Designing a minibinder for thiamine-triphosphatase

The target is thiamine-triphosphatase from leotiomyceta: MKATTRLLSSVAQRCTLEVERKFRGLAVPALSATAASPPFASLEYLGKKTIRDTYYDRGNQLSARGVWLRLRDGQWQAKISRGGTYNNSRFEEVTDPEEIGRRIKNVTALDHDHRNNFGLEEMAVLTTLRETWLADGDYKIVSDTMDFGHVVGEVELERTQTFEGESDAQVQLLKDAAMKEMDAEIVGFMERYAWAFLPGTPTGKLTAYFERGLRP

The starting binder has 66 residues: GRKQLEKLLTAIKNMARAAKRGIQTTQEIIEATGEHREQLENIEDGFQEAFQRFLMAAYNVRKALA

In silico complex, binder last:
């Protein structure tokens, strides 16, 4: 009996996927493990931290393609949009500077690296007081207060996994399916704990930042 | 010149303000009725995308004026 093996036709990618949904703010003064019914199955307080994000772009080259590049507390991160709506975002996250450089080069056609900010310039500088919890083992709840007074929250799921398929297109379909599942999980979570989240339409941090420029 | 860029900035800001009004109106309708929610949410998403796009365009023109 002979077994036939076809290993060389596969494409594999190790990816970090982030799916998030925004909310206007917390409906309670602070989250607690004994909050209203139903209570969280578990709740770990992760603290309060001031973070400074510097976003880099040039003439919206990255943002027009759904790429968001930032330097946070000395560490680079690129978020590559994979769809969603204004309050439901689906990203592939990249933190390795060499991989970020490859992704940026594919967009800008410039051969730069992190040592010269990938040939890009500052687009926005955000200072945020972030309070964070981990609920039910997996759901990160953040409450952000911007130094100009804007408040917004997010519920996030983040998963790192390897996707394997016969082509890049097939691998992308698998990533999209995984993020759709993650979004459904966030929706179920936020519905279960609706008491925690103020209703109404949230405004994201970057949108609020740029909206300041509309004043006469 | 500078005068032309100032006119452009004004036009872009007006478009952003109109998109914001569209967001607000659509949200009011969604809150007032359960009918056509999916269609109304798609319309709101369109206004939100336009709002963000015009905000960033205004930023770029302001940089050119600085």
């Amino acid at each position: 009996m002979k077994a036939t093996t076809r290993l060389l036709s596969s494409v594999a990618q190790r990816c970090t996927l982030e799916v998030e949904r925004k909310f206007r703010g917390l409906a309670v003064p602070a989250l607690s493990a004994t909050a209203a019914s139903p209570p969280f199955a578990s709740l770990e307080y992760l603290g309060k931290k001031t973070i400074r994000d510097t976003y880099y772009d040039r003439g919206n080259q990255l943002s027009a393609r759904g790429v968001w590049l930032r330097l946070r507390d000395g560490q680079w991160q690129a978020k590559i949009s994979r769809g969603g709506t204004y309050n439901n975002s689906r990203f592939e996250e990249v933190t390795d500077p060499e991989e970020i450089g490859r992704r940026i080069k594919n967009v800008t056609a410039l051969d730069h690296d992190h040592r010269n900010n990938f040939g890009l310039e500052e687009m926005a500088v955000l200072t945020t007081l972030r309070e964070t919890w981990l609920a039910d083992g997996d759901y990160k709840i953040v409450s952000d207060t911007m130094d100009f007074g804007h408040v917004v929250g997010e519920v996030e799921l983040e998963r790192t996994q390897t996707f394997e398929g016969e082509s890049d297109a097939q691998v992308q379909l698998l990533k999209d399916a995984a993020m759709k599942e993650m979004d459904a999980e966030i929706v179920g979570f936020m519905e279960r704990y609706a008491w925690a989240f103020l209703p109404g339409t949230p405004t994201g941090k970057l949108t609020a930042y740029f909206e300041r420029g509309l004043r006469p | 010149g500078r005068k032309q860029l100032e006119k452009l900035l004004t036009a872009i800001k007006n478009m952003a303000r109109a998109a914001k009004r569209g967001i607000q109106t659509t949200q009011e309708i969604i809150e007032a009725t359960g009918e056509h929610r999916e269609q109304l949410e798609n319309i709101e998403d369109g206004f939100q995308e336009a709002f963000q796009r015009f905000l960033m365009a205004a930023y770029n023109v302001r940089k050119a004026l600085a």

All structures and binding effects here are model predictions, so experiments could show something different.

The first variant is p.Asn60Gln, in the binder's second helix, where the asparagine only grazes Gly59 and Asn60 in a target loop. Going by the prediction, the mutation probably improves binding. Glutamine packs against both loop residues and hydrogen bonds to the target's Asn60, so its extra methylene seems to bring the amide within reach. This becomes the working design.

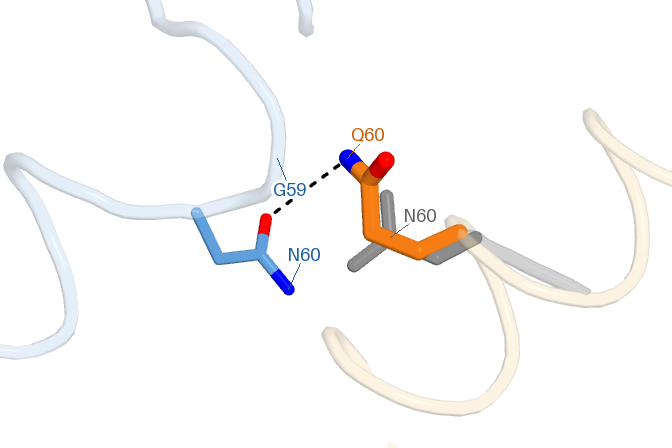
Binder mutation p.Asn60Gln, with the old side chain in gray, the new one in orange, and target Gly59 and Asn60 in blue. Dashes in these pictures mark polar contacts in a single prediction; some don't hold up in repeat predictions, and the text doesn't count them.

On the same helix, p.Ala57Ser replaces an alanine that brushes target Asn60. With this mutation the predicted affinity rises, and serine is kept. It makes hardly any contact either, so its own interactions don't explain the gain. Elsewhere, binder Glu44 gains a hydrogen bond to target Thr201, and binder Gln48 bonds to target Asn87 and the Pro202 backbone, while the first helix loses contacts with target Leu214. A small shift in pose may be responsible.

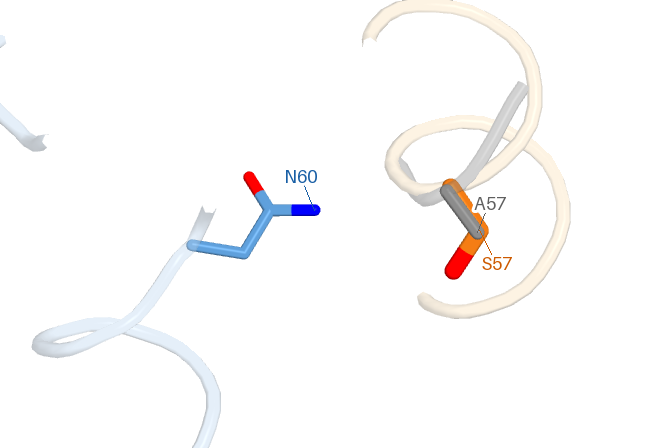
Binder mutation p.Ala57Ser beside target Asn60.

In the first helix, p.Lys13Glu reverses the charge of a lysine that scarcely reaches target Leu214. Predicted binding surpasses that of the working design, and the mutation is carried forward. Glutamate rests against target Leu214 and Arg215, forming a salt bridge with the arginine and a hydrogen bond to its backbone. Binder Glu6, Leu9 and Thr10 also engage that arginine, although binder Arg62 comes off Leu214. A negative charge here plausibly helps draw the positive loop residue onto the helix.

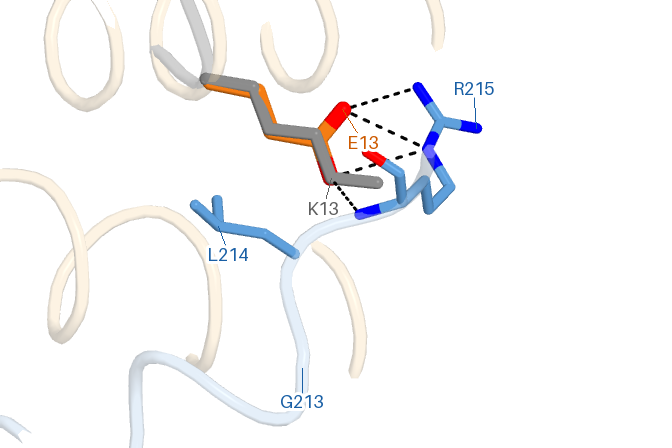
Binder mutation p.Lys13Glu with target Gly213, Leu214 and Arg215.

One turn along, p.Arg17Lys changes an arginine that hydrogen bonds to the backbone of target Arg215. The model suggests this probably makes no difference to binding, so arginine stays. Lysine lies against target Leu214 and bonds to the backbones of Arg215 and Pro216, apparently serving just as well.

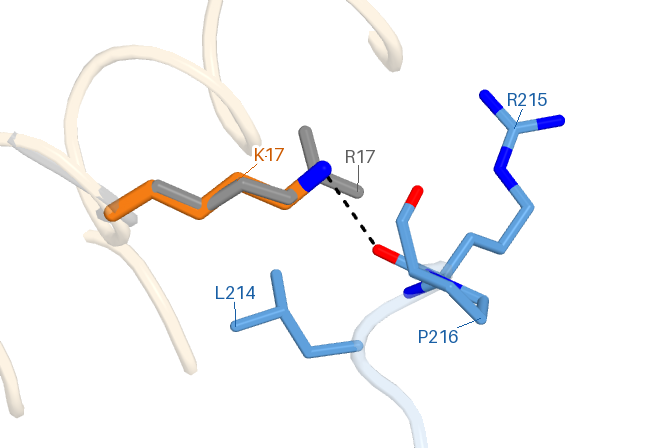
Binder mutation p.Arg17Lys with target Leu214, Arg215 and Pro216.

Back in the second helix, p.Gln52Gly removes a side chain that leans on target Tyr86 and hydrogen bonds to Thr207. Computed affinity falls, and the mutation is dropped. Glycine has no lasting contact with the target, and binder Gln48 loses its bond to target Asn87. The likely cost is a gap in the interface, and glycine's flexibility may also loosen the helix.

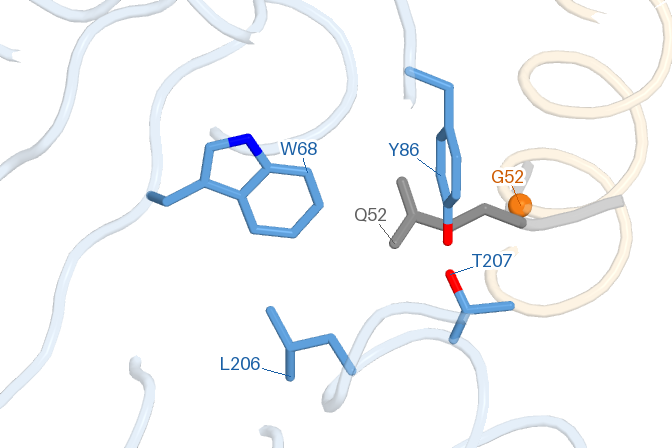
Binder mutation p.Gln52Gly with target Trp68, Tyr86, Leu206 and Thr207.

With p.Leu55Asn, the change is to a second-helix leucine nestled among target Thr207, Phe210, Glu211 and Leu214. Predicted binding trails far behind that of the working design, which keeps leucine. The variant cannot be placed reliably on the target, so its contacts are unknown. Presumably a polar amide is a poor substitute on this largely nonpolar patch, where it would have to shed water for little return.

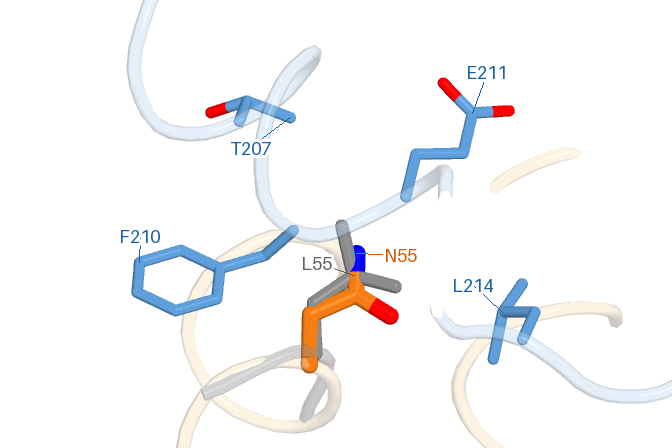
Binder mutation p.Leu55Asn, overlaid on the working design's pose, with target Thr207, Phe210, Glu211 and Leu214.

Next door, p.Met56Gln replaces a methionine that fits against target Asn60, Trp68, Met123 and Phe210, with a backbone hydrogen bond to that asparagine. As modelled, this probably impairs binding, and methionine is retained. Glutamine still touches the two aromatic rings and hydrogen bonds to target Asn60 and Ser63, but it loses Met123. The polar contacts seem not to repay the loss of hydrophobic packing.

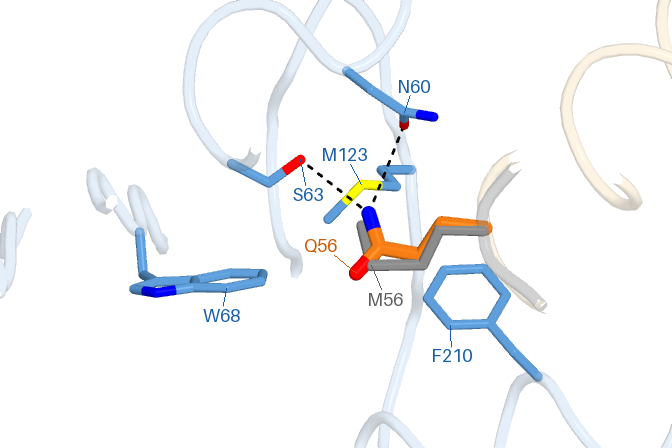
Binder mutation p.Met56Gln with target Asn60, Ser63, Trp68, Met123 and Phe210.

The p.Glu49Leu variant alters a second-helix glutamate lying against target Tyr86. Expected affinity holds steady, and the working design is unchanged. Leucine meets the same ring, which suggests that this contact doesn't depend on a charge.

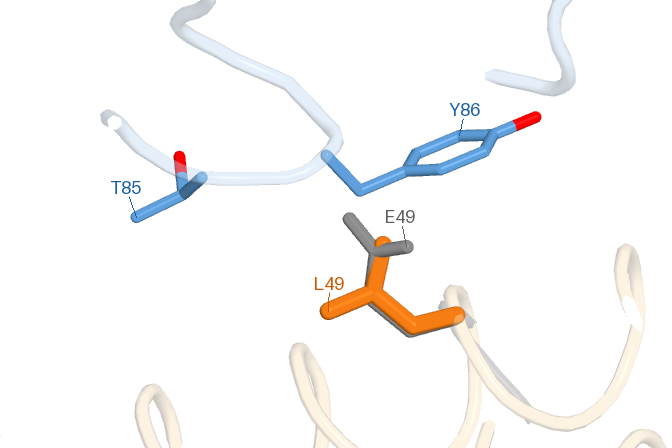
Binder mutation p.Glu49Leu with target Thr85 and Tyr86.

Two second-helix mutations come together in p.Glu44Arg + p.Gln52Leu. The glutamate hydrogen bonds to target Thr201, while the glutamine touches target Tyr86 and bonds to Thr207. Modelled binding surpasses that of the working design, and both are adopted.

Arg44 now packs against target Thr201, and Leu52 against Leu206 and Thr207 in a target helix. Binder Gln27 gains packing with target Gly200 and Thr201, and binder Arg17 reaches the target's Pro216 backbone. Some contacts go, including the salt bridge from binder Glu6 to target Arg215. Leucine may extend the hydrophobic surface formed by binder Leu55 and Met56, but neither mutation is tested alone, so the credit belongs to the pair.

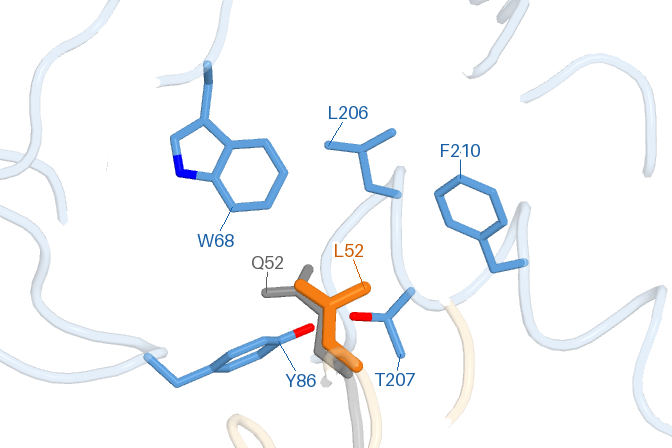
Binder mutation p.Gln52Leu with target Trp68, Tyr86, Leu206, Thr207 and Phe210.

In p.Arg17Leu, the first helix gives up an arginine now bonded to the backbones of target Arg215 and Pro216. This probably leaves binding unchanged, according to the prediction, and arginine remains. Leucine merely skims target Leu214, so those hydrogen bonds appear to add little, perhaps because water can satisfy the loop equally well.

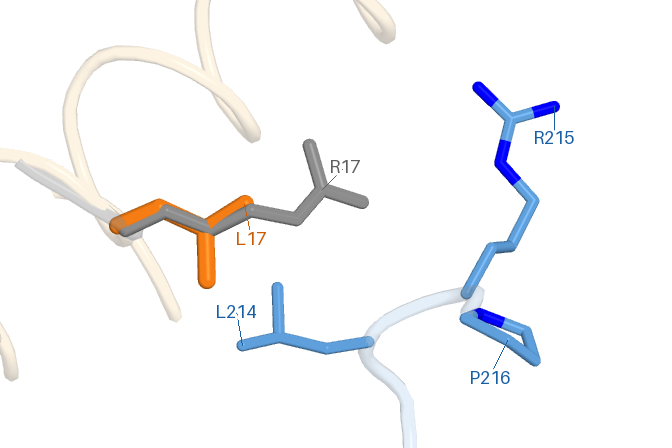
Binder mutation p.Arg17Leu with target Leu214, Arg215 and Pro216.

The p.Gln48Trp variant replaces a second-helix glutamine that sits against target Tyr86 and hydrogen bonds to Asn87 and the Pro202 backbone. Predicted affinity falls, so glutamine stays. Tryptophan contacts target Tyr86, Thr201 and Thr203 but makes neither bond, and binder Arg17 and Gln27 each lose a hydrogen bond too. The site seems better suited to a slim amide that links two stretches of the target than to a bulky ring.

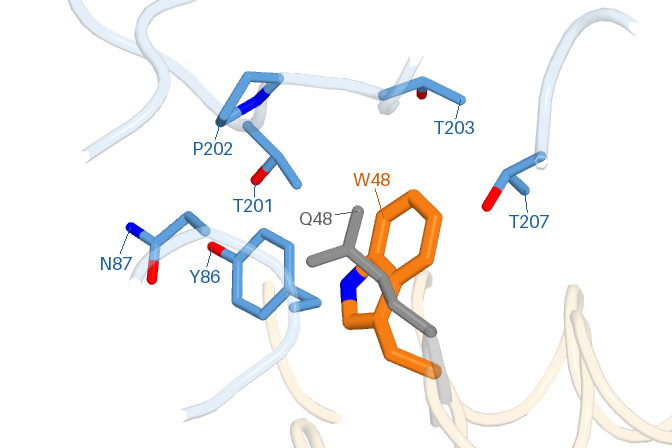
Binder mutation p.Gln48Trp with target Tyr86, Asn87, Thr201, Pro202 and Thr203.

Near the end of the second helix, p.Arg62Lys swaps an arginine that touches target Gly213 and bonds to its backbone. Computed binding resembles that of the working design, and the swap is not kept. Lysine preserves the hydrogen bond without the packing, implying that the packing matters little.

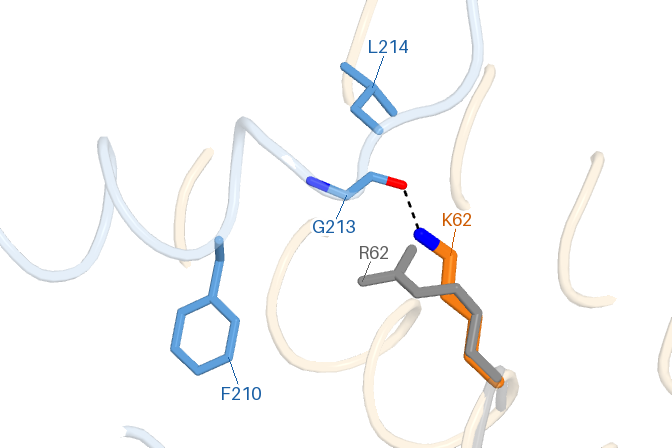
Binder mutation p.Arg62Lys with target Phe210, Gly213 and Leu214.

Then p.Glu49Leu is tried in the current working design, where the glutamate both touches target Tyr86 and hydrogen bonds to its backbone. The prediction is that it probably makes no difference to binding, and glutamate stays. Leucine has only a glancing contact with the tyrosine, so this position seems to contribute little in either background.

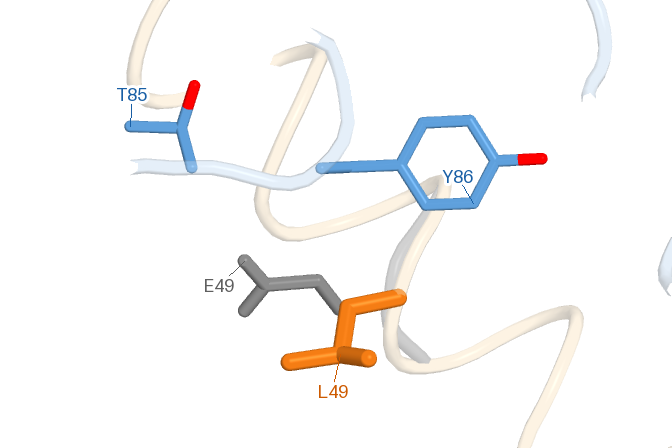
Binder mutation p.Glu49Leu beside target Thr85 and Tyr86.

The p.Ser57Ala variant restores the starting residue where serine lightly touches target Asn60. Modelled affinity holds steady, and serine is left in place. Alanine is just as marginal a contact, and binder Glu49 loses its hold on target Tyr86. The contacts don't explain why serine helps earlier yet is dispensable now; its effect may depend on the surrounding sequence.

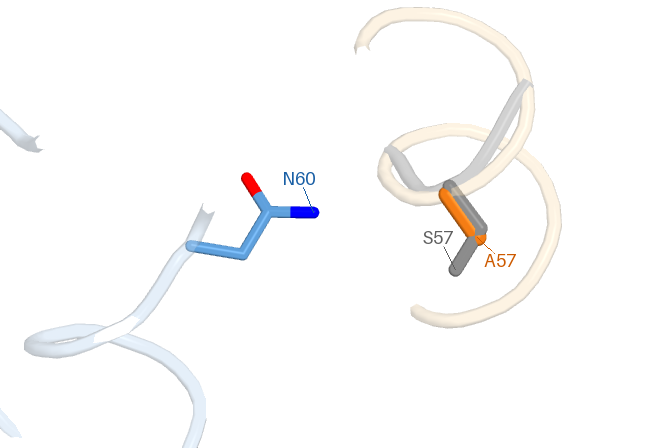
Binder mutation p.Ser57Ala beside target Asn60.

With p.Arg62Gln, a neutral amide replaces the arginine that rests on target Gly213 and bonds to its backbone. Predicted binding is much like that of the working design, which keeps arginine. Glutamine makes the same backbone bond, as lysine does, so a positive charge appears unnecessary.

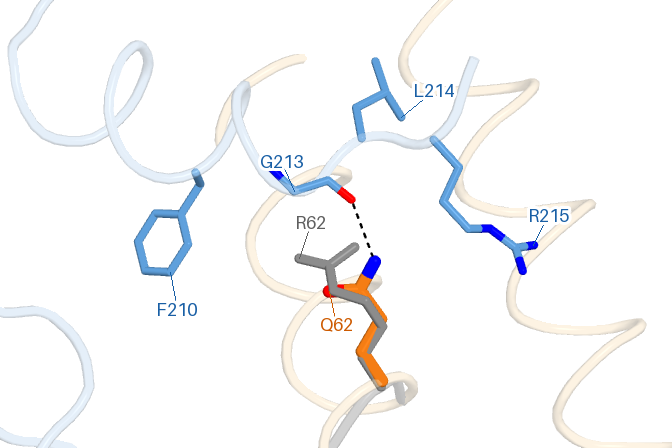
Binder mutation p.Arg62Gln with target Phe210, Gly213, Leu214 and Arg215.

The p.Leu9Ser + p.Gln48Phe variant changes both helices. The leucine lies against target Arg215, and the glutamine touches target Tyr86 while bonding to Asn87 and the Pro202 backbone. In the model, the pair probably impairs binding severely, and neither is kept. Serine hydrogen bonds to target Arg215, while phenylalanine retains only the Tyr86 packing. Binder Gln27 loses target Gly200 and Thr201, and binder Arg62 ends up near the like charge of target Arg215. Losing the bonds at position 48 would fit the tryptophan result, but the two mutations' effects cannot be separated.

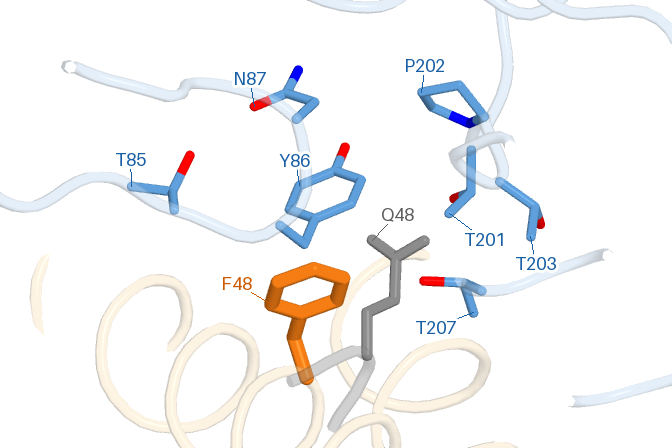
Binder mutation p.Gln48Phe with nearby target residues including Tyr86, Asn87, Thr201 and Pro202.

The best design overall carries p.Lys13Glu + p.Glu44Arg + p.Gln52Leu + p.Ala57Ser + p.Asn60Gln. It is predicted to bind far better than the start, with a confidently modelled interface.

Its sequence is: GRKQLEKLLTAIENMARAAKRGIQTTQEIIEATGEHREQLENIRDGFQEAFLRFLMSAYQVRKALA

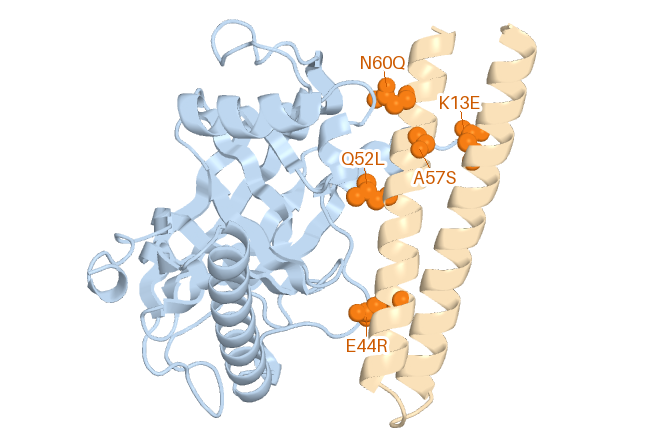
The whole final complex, with the target in pale blue, the binder in pale orange, and side chains that differ from the start as orange spheres.

Against this target, the predictions favor a hydrophobic center on the binder's second helix, with Leu55 against target Thr207, Phe210 and Leu214, and Met56 against target Trp68, Met123 and Phe210. Binder Leu52 is favored alongside them, at least when paired with Arg44. Binder Phe51 and Tyr59 add packing, and Lys20 and Lys63 form salt bridges with target Glu211 and Glu121 respectively, though these positions are untested.

Around that center, they favor well-matched polar side chains: glutamine at binder position 48 for target Asn87 and Pro202, glutamine at 60 for target Asn60, and glutamate at 13 for target Arg215. Binder positions 17, 49 and 62 tolerate the substitutions tried, and 57 accepts alanine or serine in the final background. The predictions argue against polar amides at 55 or 56, glycine at 52, and a bulky aromatic at 48.